The starting design is a 94-residue minibinder with two main helices, and it has no reliably predicted position on its target, a transglycosylase from Pararhodobacter oceanensis. All structures and outcomes described here are computed, and none comes from an experiment.

Target sequence: MIKAMVAALMLAALAGCGGAAPAPQEEISRLYPGETLQMRVLIRQAAQELEIPEALLHRVIQRESDYRAHARNGPYWGLMQILPQTARTMGFRGEPADLLDPEINLRYAGRYLRGAWLLSDGDLDAAVMHYARGYYYVARDRCMLVATGLLDREVNRRFG

Starting binder sequence: GKSEKEELEEKLEVLEERMLKIEKLFDTFSEILMAAPILIDELVEDEEKREEAEKALEKEGKKMRNIFFKLWQEVEGEEEEVEEKLRRLEREEE

Predicted starting complex, target first:
Amino acid sequence: MIKAMVAALMLAALAGCGGAAPAPQEEISRLYPGETLQMRVLIRQAAQELEIPEALLHRVIQRESDYRAHARNGPYWGLMQILPQTARTMGFRGEPADLLDPEINLRYAGRYLRGAWLLSDGDLDAAVMHYARGYYYVARDRCMLVATGLLDREVNRRFG
Amino acid sequence: GKSEKEELEEKLEVLEERMLKIEKLFDTFSEILMAAPILIDELVEDEEKREEAEKALEKEGKKMRNIFFKLWQEVEGEEEEVEEKLRRLEREEE
Repeated sequence: MIKAMVAALMLAALAGCGGAAPAPQEEISRLYPGETLQMRVLIRQAAQELEIPEALLHRVIQRESDYRAHARNGPYWGLMQILPQTARTMGFRGEPADLLDPEINLRYAGRYLRGAWLLSDGDLDAAVMHYARGYYYVARDRCMLVATGLLDREVNRRFG
Repeated sequence: GKSEKEELEEKLEVLEERMLKIEKLFDTFSEILMAAPILIDELVEDEEKREEAEKALEKEGKKMRNIFFKLWQEVEGEEEEVEEKLRRLEREEE
């Protein structure tokens, strides 16, 4: 009787150990409204490649298009609502309509957002503001035109 | 002679061509506005005159973007109106 009770408790203990496992499905299923799983994969990859917070990309995407990769608003194109001229400054060499492809948009608008992030001193709200307003004069005054990719040289004559 | 549908389709083609021209014009102005601060920094030595020029450029750039948005919205609105009329005509023929 005692040996059968111990064996039953050992079997119950082994079955119960797995029940305290983390709930990984919550992490996987937490998409924002309008976001697809494929979009999340692209955003995560872009954040890693650009070395920016993933949350920053989400904040900008939600503000600009609400995850609609084909969004148009006047001269602004796609997921992050970039101007074609800004994308070209970041190295884009295609036609404006190519910016409706979320991977292309994330690559080139993401480079522009990385520049905004470098100027933000770790403040997400500041980075969103720089992205929305443009940051040429901020970058120039901080001698960060090269670091942000806006130009291939510094031009702030106040320092030299 | 032309049917109502044919006239609407022709109007839509004209509006699409106008939209493309507006987009090309805006892109050209955007390139100029991107280059201007660089030229000001390189060519204008007087700091006070540089600041004055930069403020004027920012003000005019904002005005140009506002004009573009209004033009774009007007043409887009006309396109939507023509497209709706075409959809109605197609429903009536079915």

## Trial 1: position 54

Changing the binder's E to P at position 54 lowers predicted affinity. Proline tends to disrupt a helix, and this site lies in helix 2, but neither version docks convincingly enough to confirm a cause. The start remains the working design.

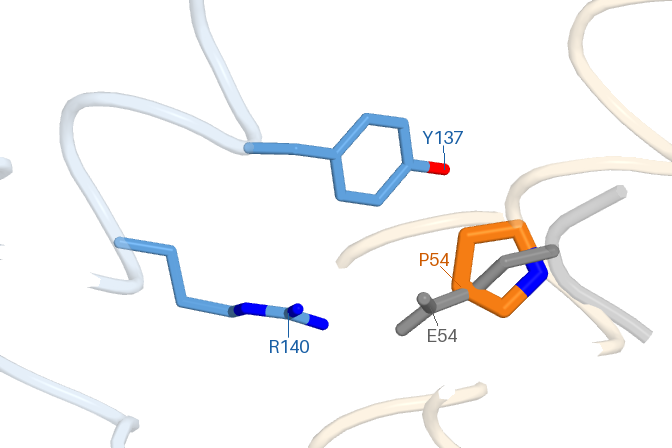
E to P at binder position 54 with target Y137 and R140, showing the old side chain in gray, the new one in orange and target residues in blue. Dashes in these pictures mark polar contacts in a single prediction; only those that persist from model to model count as bonds in the text.

## Trial 2: positions 42, 51 and 69

With E to Y at position 42, E to W at position 51 and F to S at position 69, the binder ranks lower. Two acids become aromatic, and helix 2 loses a phenyl ring. Placement is still uncertain, and no single change can be blamed.

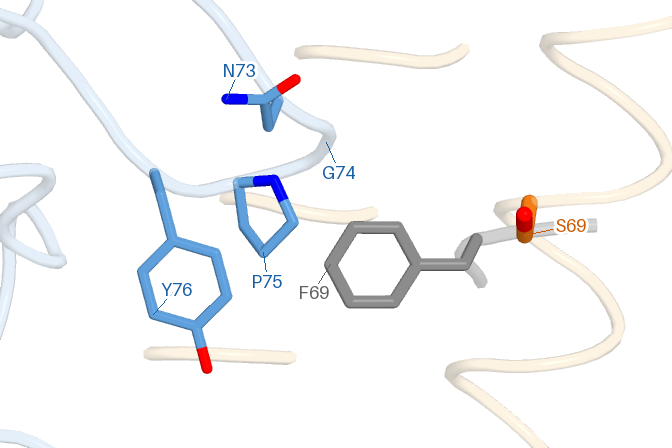
F to S at binder position 69, with target N73, G74, P75 and Y76.

## Trial 3: position 38

I to F at position 38 is predicted to diminish binding. A branched side chain in helix 1 becomes a larger ring, but there are no dependable contacts to explain the loss.

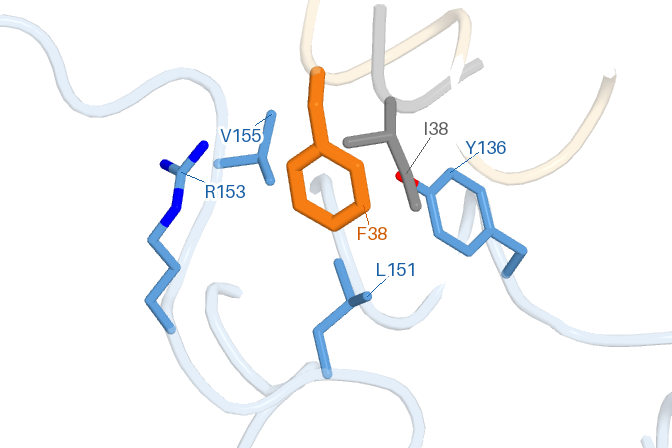
I to F at binder position 38, with target Y136, L151, R153 and V155.

## Trial 4: position 72

Computed binding goes down with W to N at position 72 of the binder. The small amide removes much nonpolar surface from helix 2, though the unsettled pose leaves the reason open.

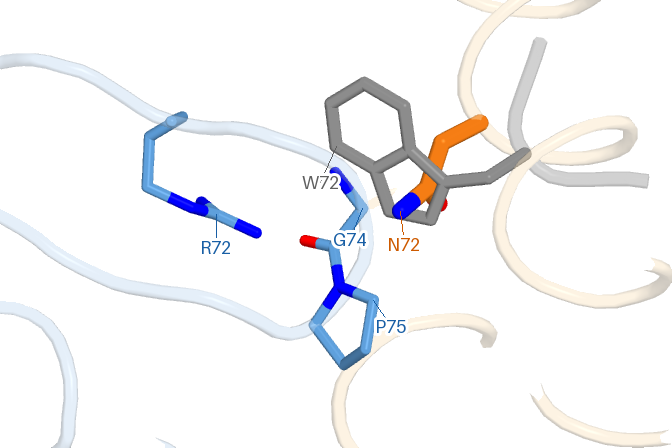
W to N at binder position 72, with target R72, G74 and P75.

## Trial 5: positions 30, 42 and 54

This trial combines S to Q at position 30, E to S at position 42 and E to D at position 54, and predicted affinity decreases. All three sites stay polar, and the binder still finds no clear place on the target.

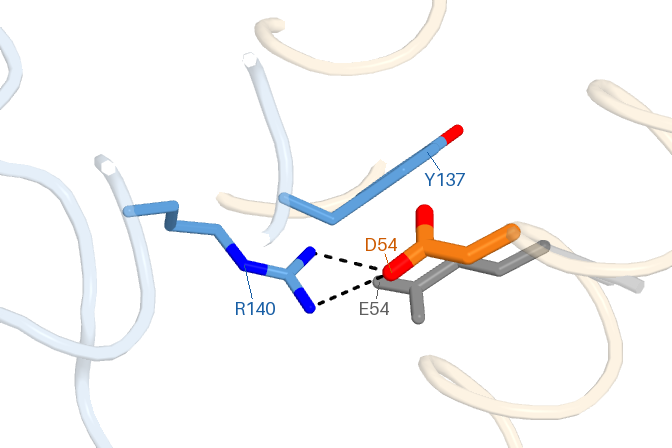
E to D at binder position 54, with target Y137 and R140.

## Trial 6: position 42

The change E to L at position 42 ranks lower. Every variant that removes this helix 1 acid has lost ground, which hints that its charge is useful, although there is no trustworthy interface to check.

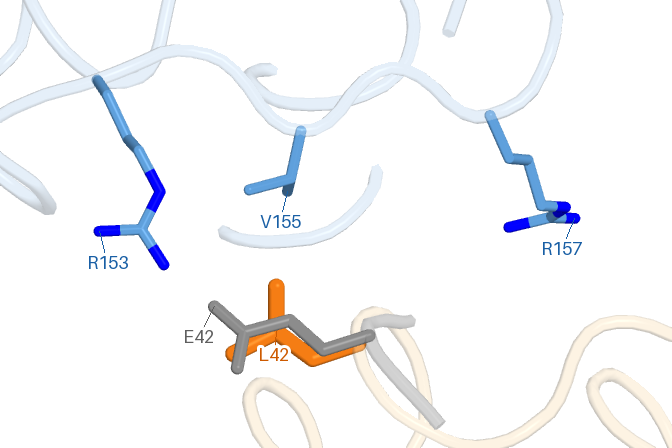
E to L at binder position 42, with target R153, V155 and R157.

## Trial 7: position 68

F to A at position 68 leaves computed binding about the same. Helix 2 gives up a ring at no evident cost, but the binder remains unplaced. The start is still the working design.

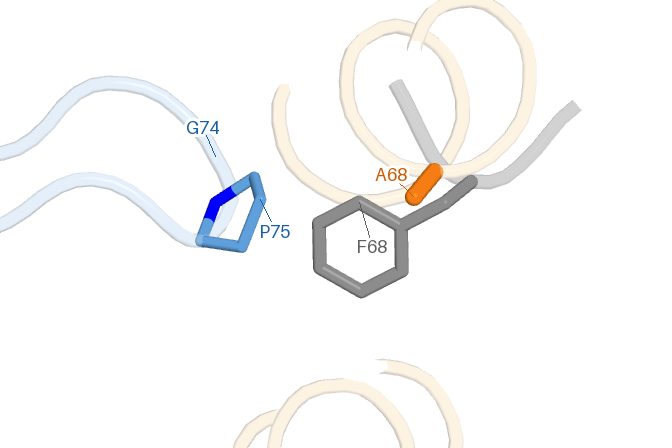
F to A at binder position 68, with target G74 and P75.

## Trial 8: position 34

With M to F at position 34, predicted affinity increases greatly. The binder now adopts a well-defined pose, with F34 in helix 1 resting against target Q85. A rigid, flat ring plausibly seats this helix better than flexible methionine does. This variant becomes the working design.

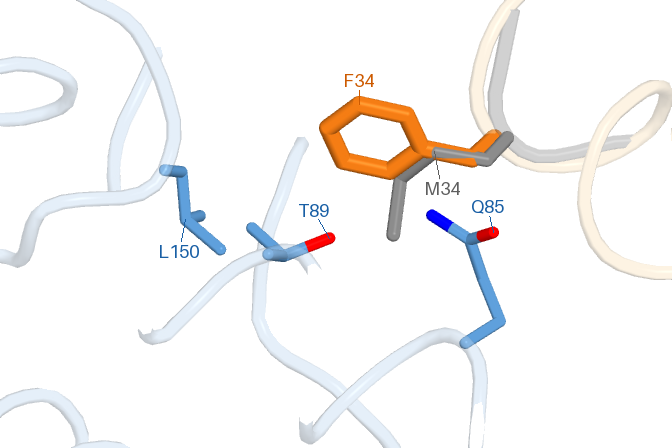
M to F at binder position 34, with target Q85, T89 and L150.

## Trial 9: positions 37, 54 and 69

P to W at position 37, E to Q at position 54 and F to Y at position 69 together send computed binding far down. In the working design, binder P37 touches target Y136 and Y137, and binder F69 lies against target N73 and G74. Binder E54 meets target Y137 and forms salt bridges with R140 and R158.

The variant loses its defined pose. Crowding by tryptophan, the lost charge or the added hydroxyl could each contribute, and the trial cannot separate them.

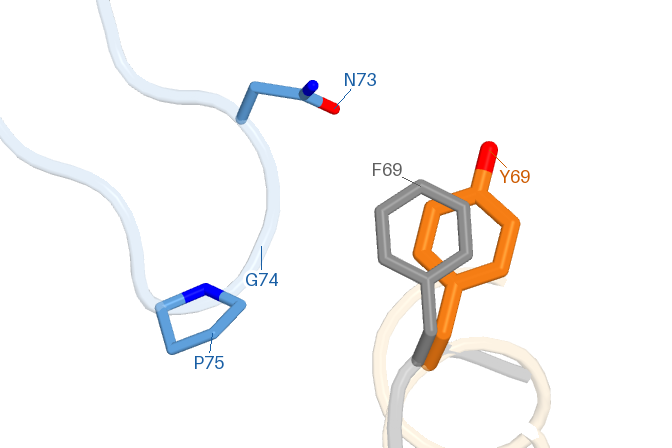
F to Y at binder position 69, with the variant laid onto the earlier design's pose beside target N73, G74 and P75.

## Trial 10: position 38

After I to V at position 38, predicted affinity is essentially unchanged. Valine reaches the same target residues, Y136 and L151, so the extra carbon of isoleucine appears dispensable. Elsewhere, binder E42 gains contact with target V155, while binder S30 and R50 part from target Q85 and R157. The working design keeps I38.

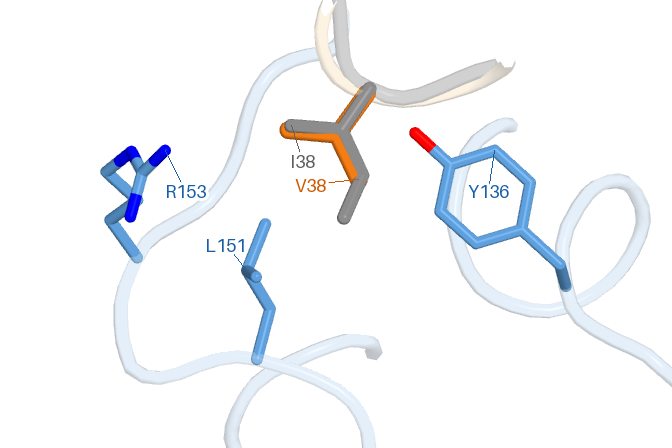
I to V at binder position 38, with target Y136, L151 and R153.

## Trial 11: positions 31, 33 and 38

A variant with E to D at position 31, L to K at position 33 and I to V at position 38 ranks about level. Binder D31 keeps the salt bridge to target R88 but no longer touches Q85. Position 33 makes no lasting target contact in either form, and V38 again meets target Y136 and L151.

Binder W72 also gains a hydrogen bond to the backbone of target G74 and contact with P75. The main interactions survive, which may explain the tie, and none of these changes is kept.

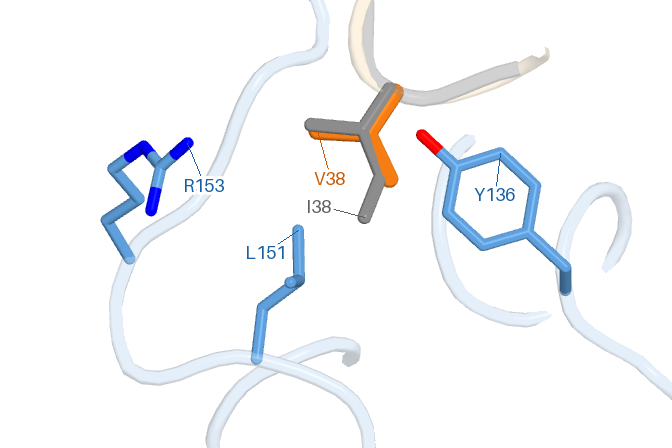
I to V at binder position 38 in the combined variant, with target Y136, L151 and R153.

## Trial 12: position 37

P to M at position 37 is predicted to boost binding. Both residues touch target Y136 and Y137, but methionine can mold itself to the rings and restores a backbone hydrogen bond donor to helix 1. Either effect could help.

The surroundings adjust too: binder F34 shifts from target Q85 to Y136, binder D41 also meets Y136, and binder E42 reaches target V155. M37 joins F34 in the working design.

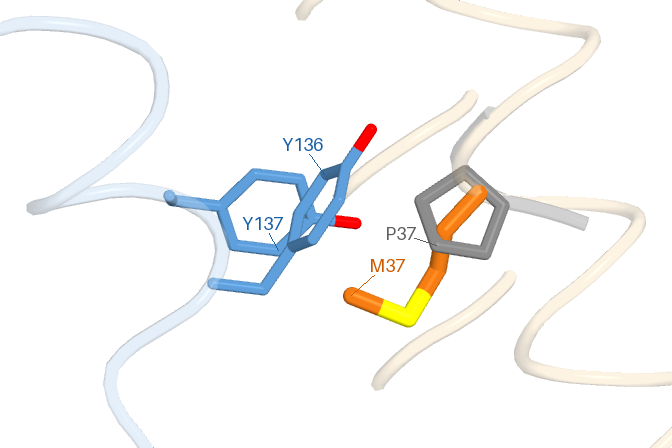
P to M at binder position 37, with target Y136 and Y137.

## Trial 13: position 23

Predicted affinity decreases sharply with E to M at position 23. The helix 1 glutamate forms a salt bridge with target R72, whereas methionine lies against target W77. The new nonpolar contact seems a poor substitute for the charge pair, and the change is dropped.

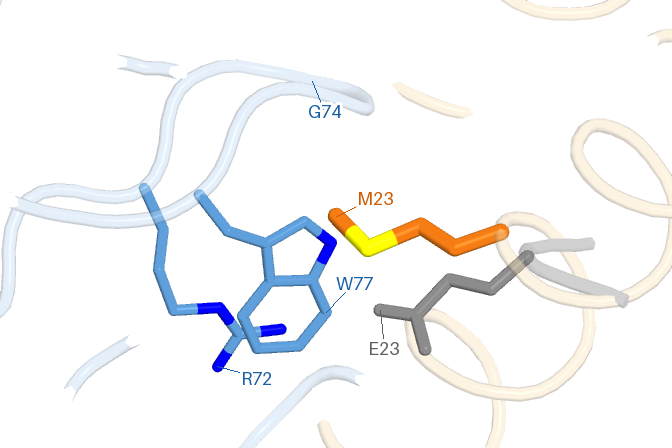
E to M at binder position 23, with target R72, G74 and W77.

## Trial 14: position 54

With E to K at position 54, the design ranks far lower. The glutamate touches target Y137 and pairs with R140, while the lysine variant has no dependable pose. Placing a positive charge beside that arginine probably causes repulsion.

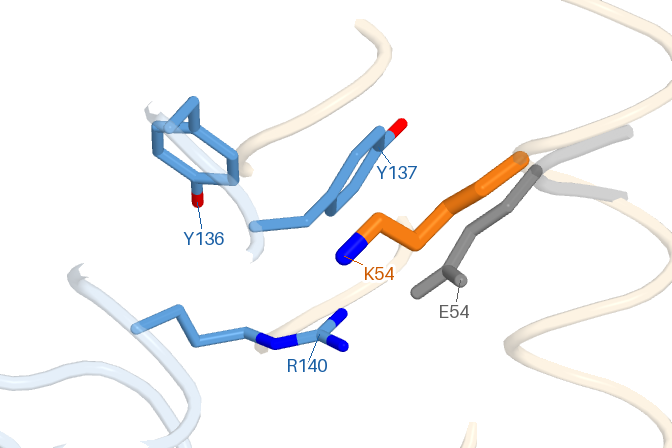
E to K at binder position 54, with the variant laid onto the earlier design's pose beside target Y136, Y137 and R140.

## Trial 15: position 27

D to N at position 27 is predicted to diminish binding greatly. This helix 1 residue loses its salt bridge to target R88 and touches P84 instead, while binder E23 gains contact with target W77. Asparagine is nearly the same size as aspartate, so the missing charge is the likely cause. The working design keeps D27.

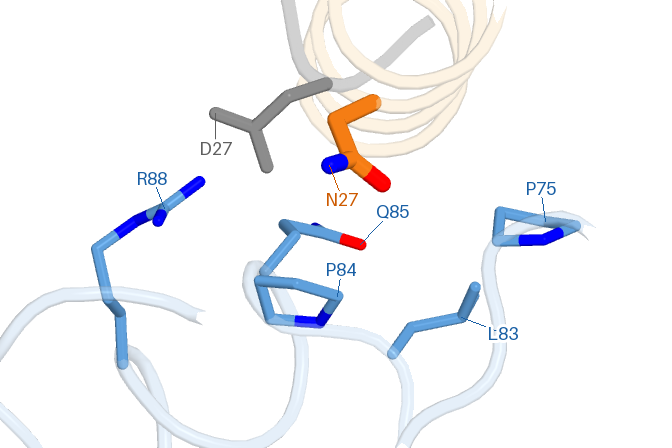
D to N at binder position 27, with target P75, L83, P84, Q85 and R88.

## Trial 16: position 54

Computed binding goes up with E to H at position 54. Histidine gives up the salt bridge to target R140, but hydrogen bonds to both R140 and Y137 while staying against the tyrosine. Binder E58 also gains a hydrogen bond to target Y137, and binder F69 loses contact with target N73.

A negative charge is therefore not required here. A mostly neutral, polar ring appears to suit both partners without the repulsion expected of lysine. H54 enters the working design.

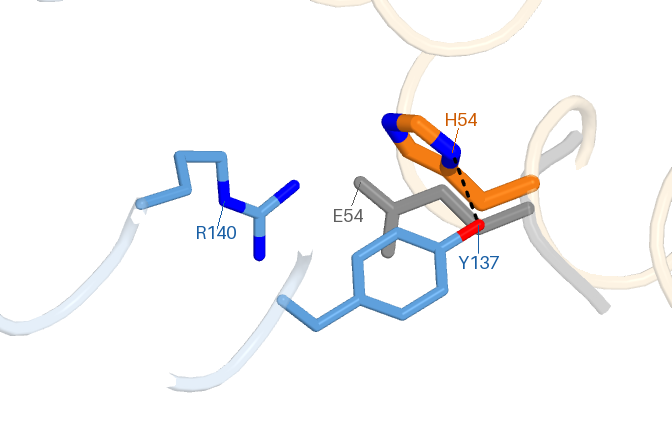
E to H at binder position 54, with target Y137 and R140.

## Trial 17: positions 23, 64 and 65

Combining E to D at position 23, M to I at position 64 and R to F at position 65 increases predicted affinity. Binder D23 preserves the salt bridge to target R72, and position 64 has no persistent target contact before or after. In helix 2, F65 settles against target P75 and Y76, where arginine had no stable partner.

Binder F34 also regains target Q85 and binder E51 pairs with target R140, while binder E58 leaves target Y137. The new ring is a plausible source of the gain, but no variant tests it alone. All three changes are carried forward.

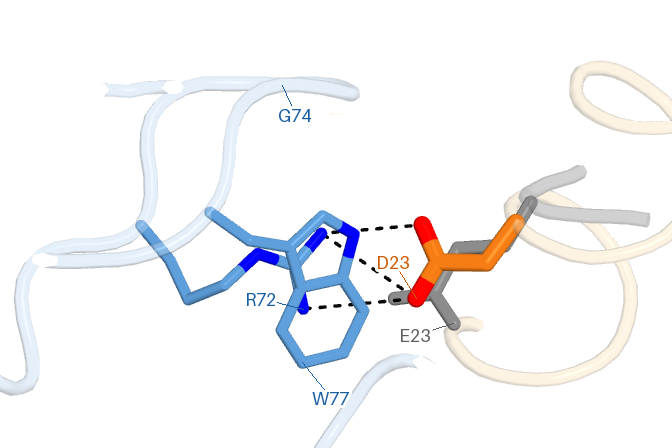
E to D at binder position 23, with target R72, G74 and W77.

## What this target wants from a binder

The design from trial 17 is the best overall. It carries D23, F34, M37, H54, I64 and F65, has a confidently predicted interface and ranks far higher than the start.

Final binder sequence: GKSEKEELEEKLEVLEERMLKIDKLFDTFSEILFAAMILIDELVEDEEKREEAHKALEKEGKKIFNIFFKLWQEVEGEEEEVEEKLRRLEREEE

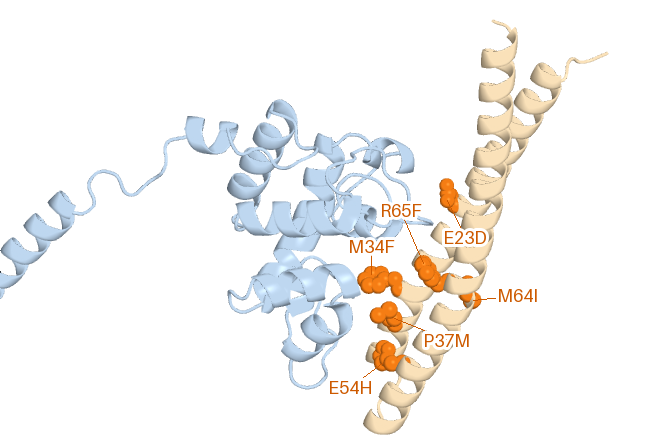
The whole final complex, with the target in pale blue, the binder in pale orange and side chains that differ from the start as orange spheres.

The predictions favor a nonpolar core on binder helix 1: phenylalanine at position 34 against target Q85 and Y136, methionine at 37 against Y136 and Y137, and isoleucine or valine at 38 against Y136 and L151. Binder F26, F65 and W72 cover the target loop around P75, though their individual contributions are less certain.

Around these patches, the predictions favor acids facing the target's arginines. Binder positions 23 and 27, paired with target R72 and R88, have the clearest support, and either acid appears acceptable at 23 and 31. Binder D41 and E51 also pair with target R140, and binder E42 with target R153. At position 54, histidine is preferred for its modelled reach to both Y137 and R140.

The changes to avoid, according to the predictions, are removing the charge at 23 or 27 and placing lysine at 54. Proline inside the helices also ranks below the alternatives tested alone at 37 and the original acid at 54. Binder R50 remains near the like-charged target R157, a possible weakness that no trial tests.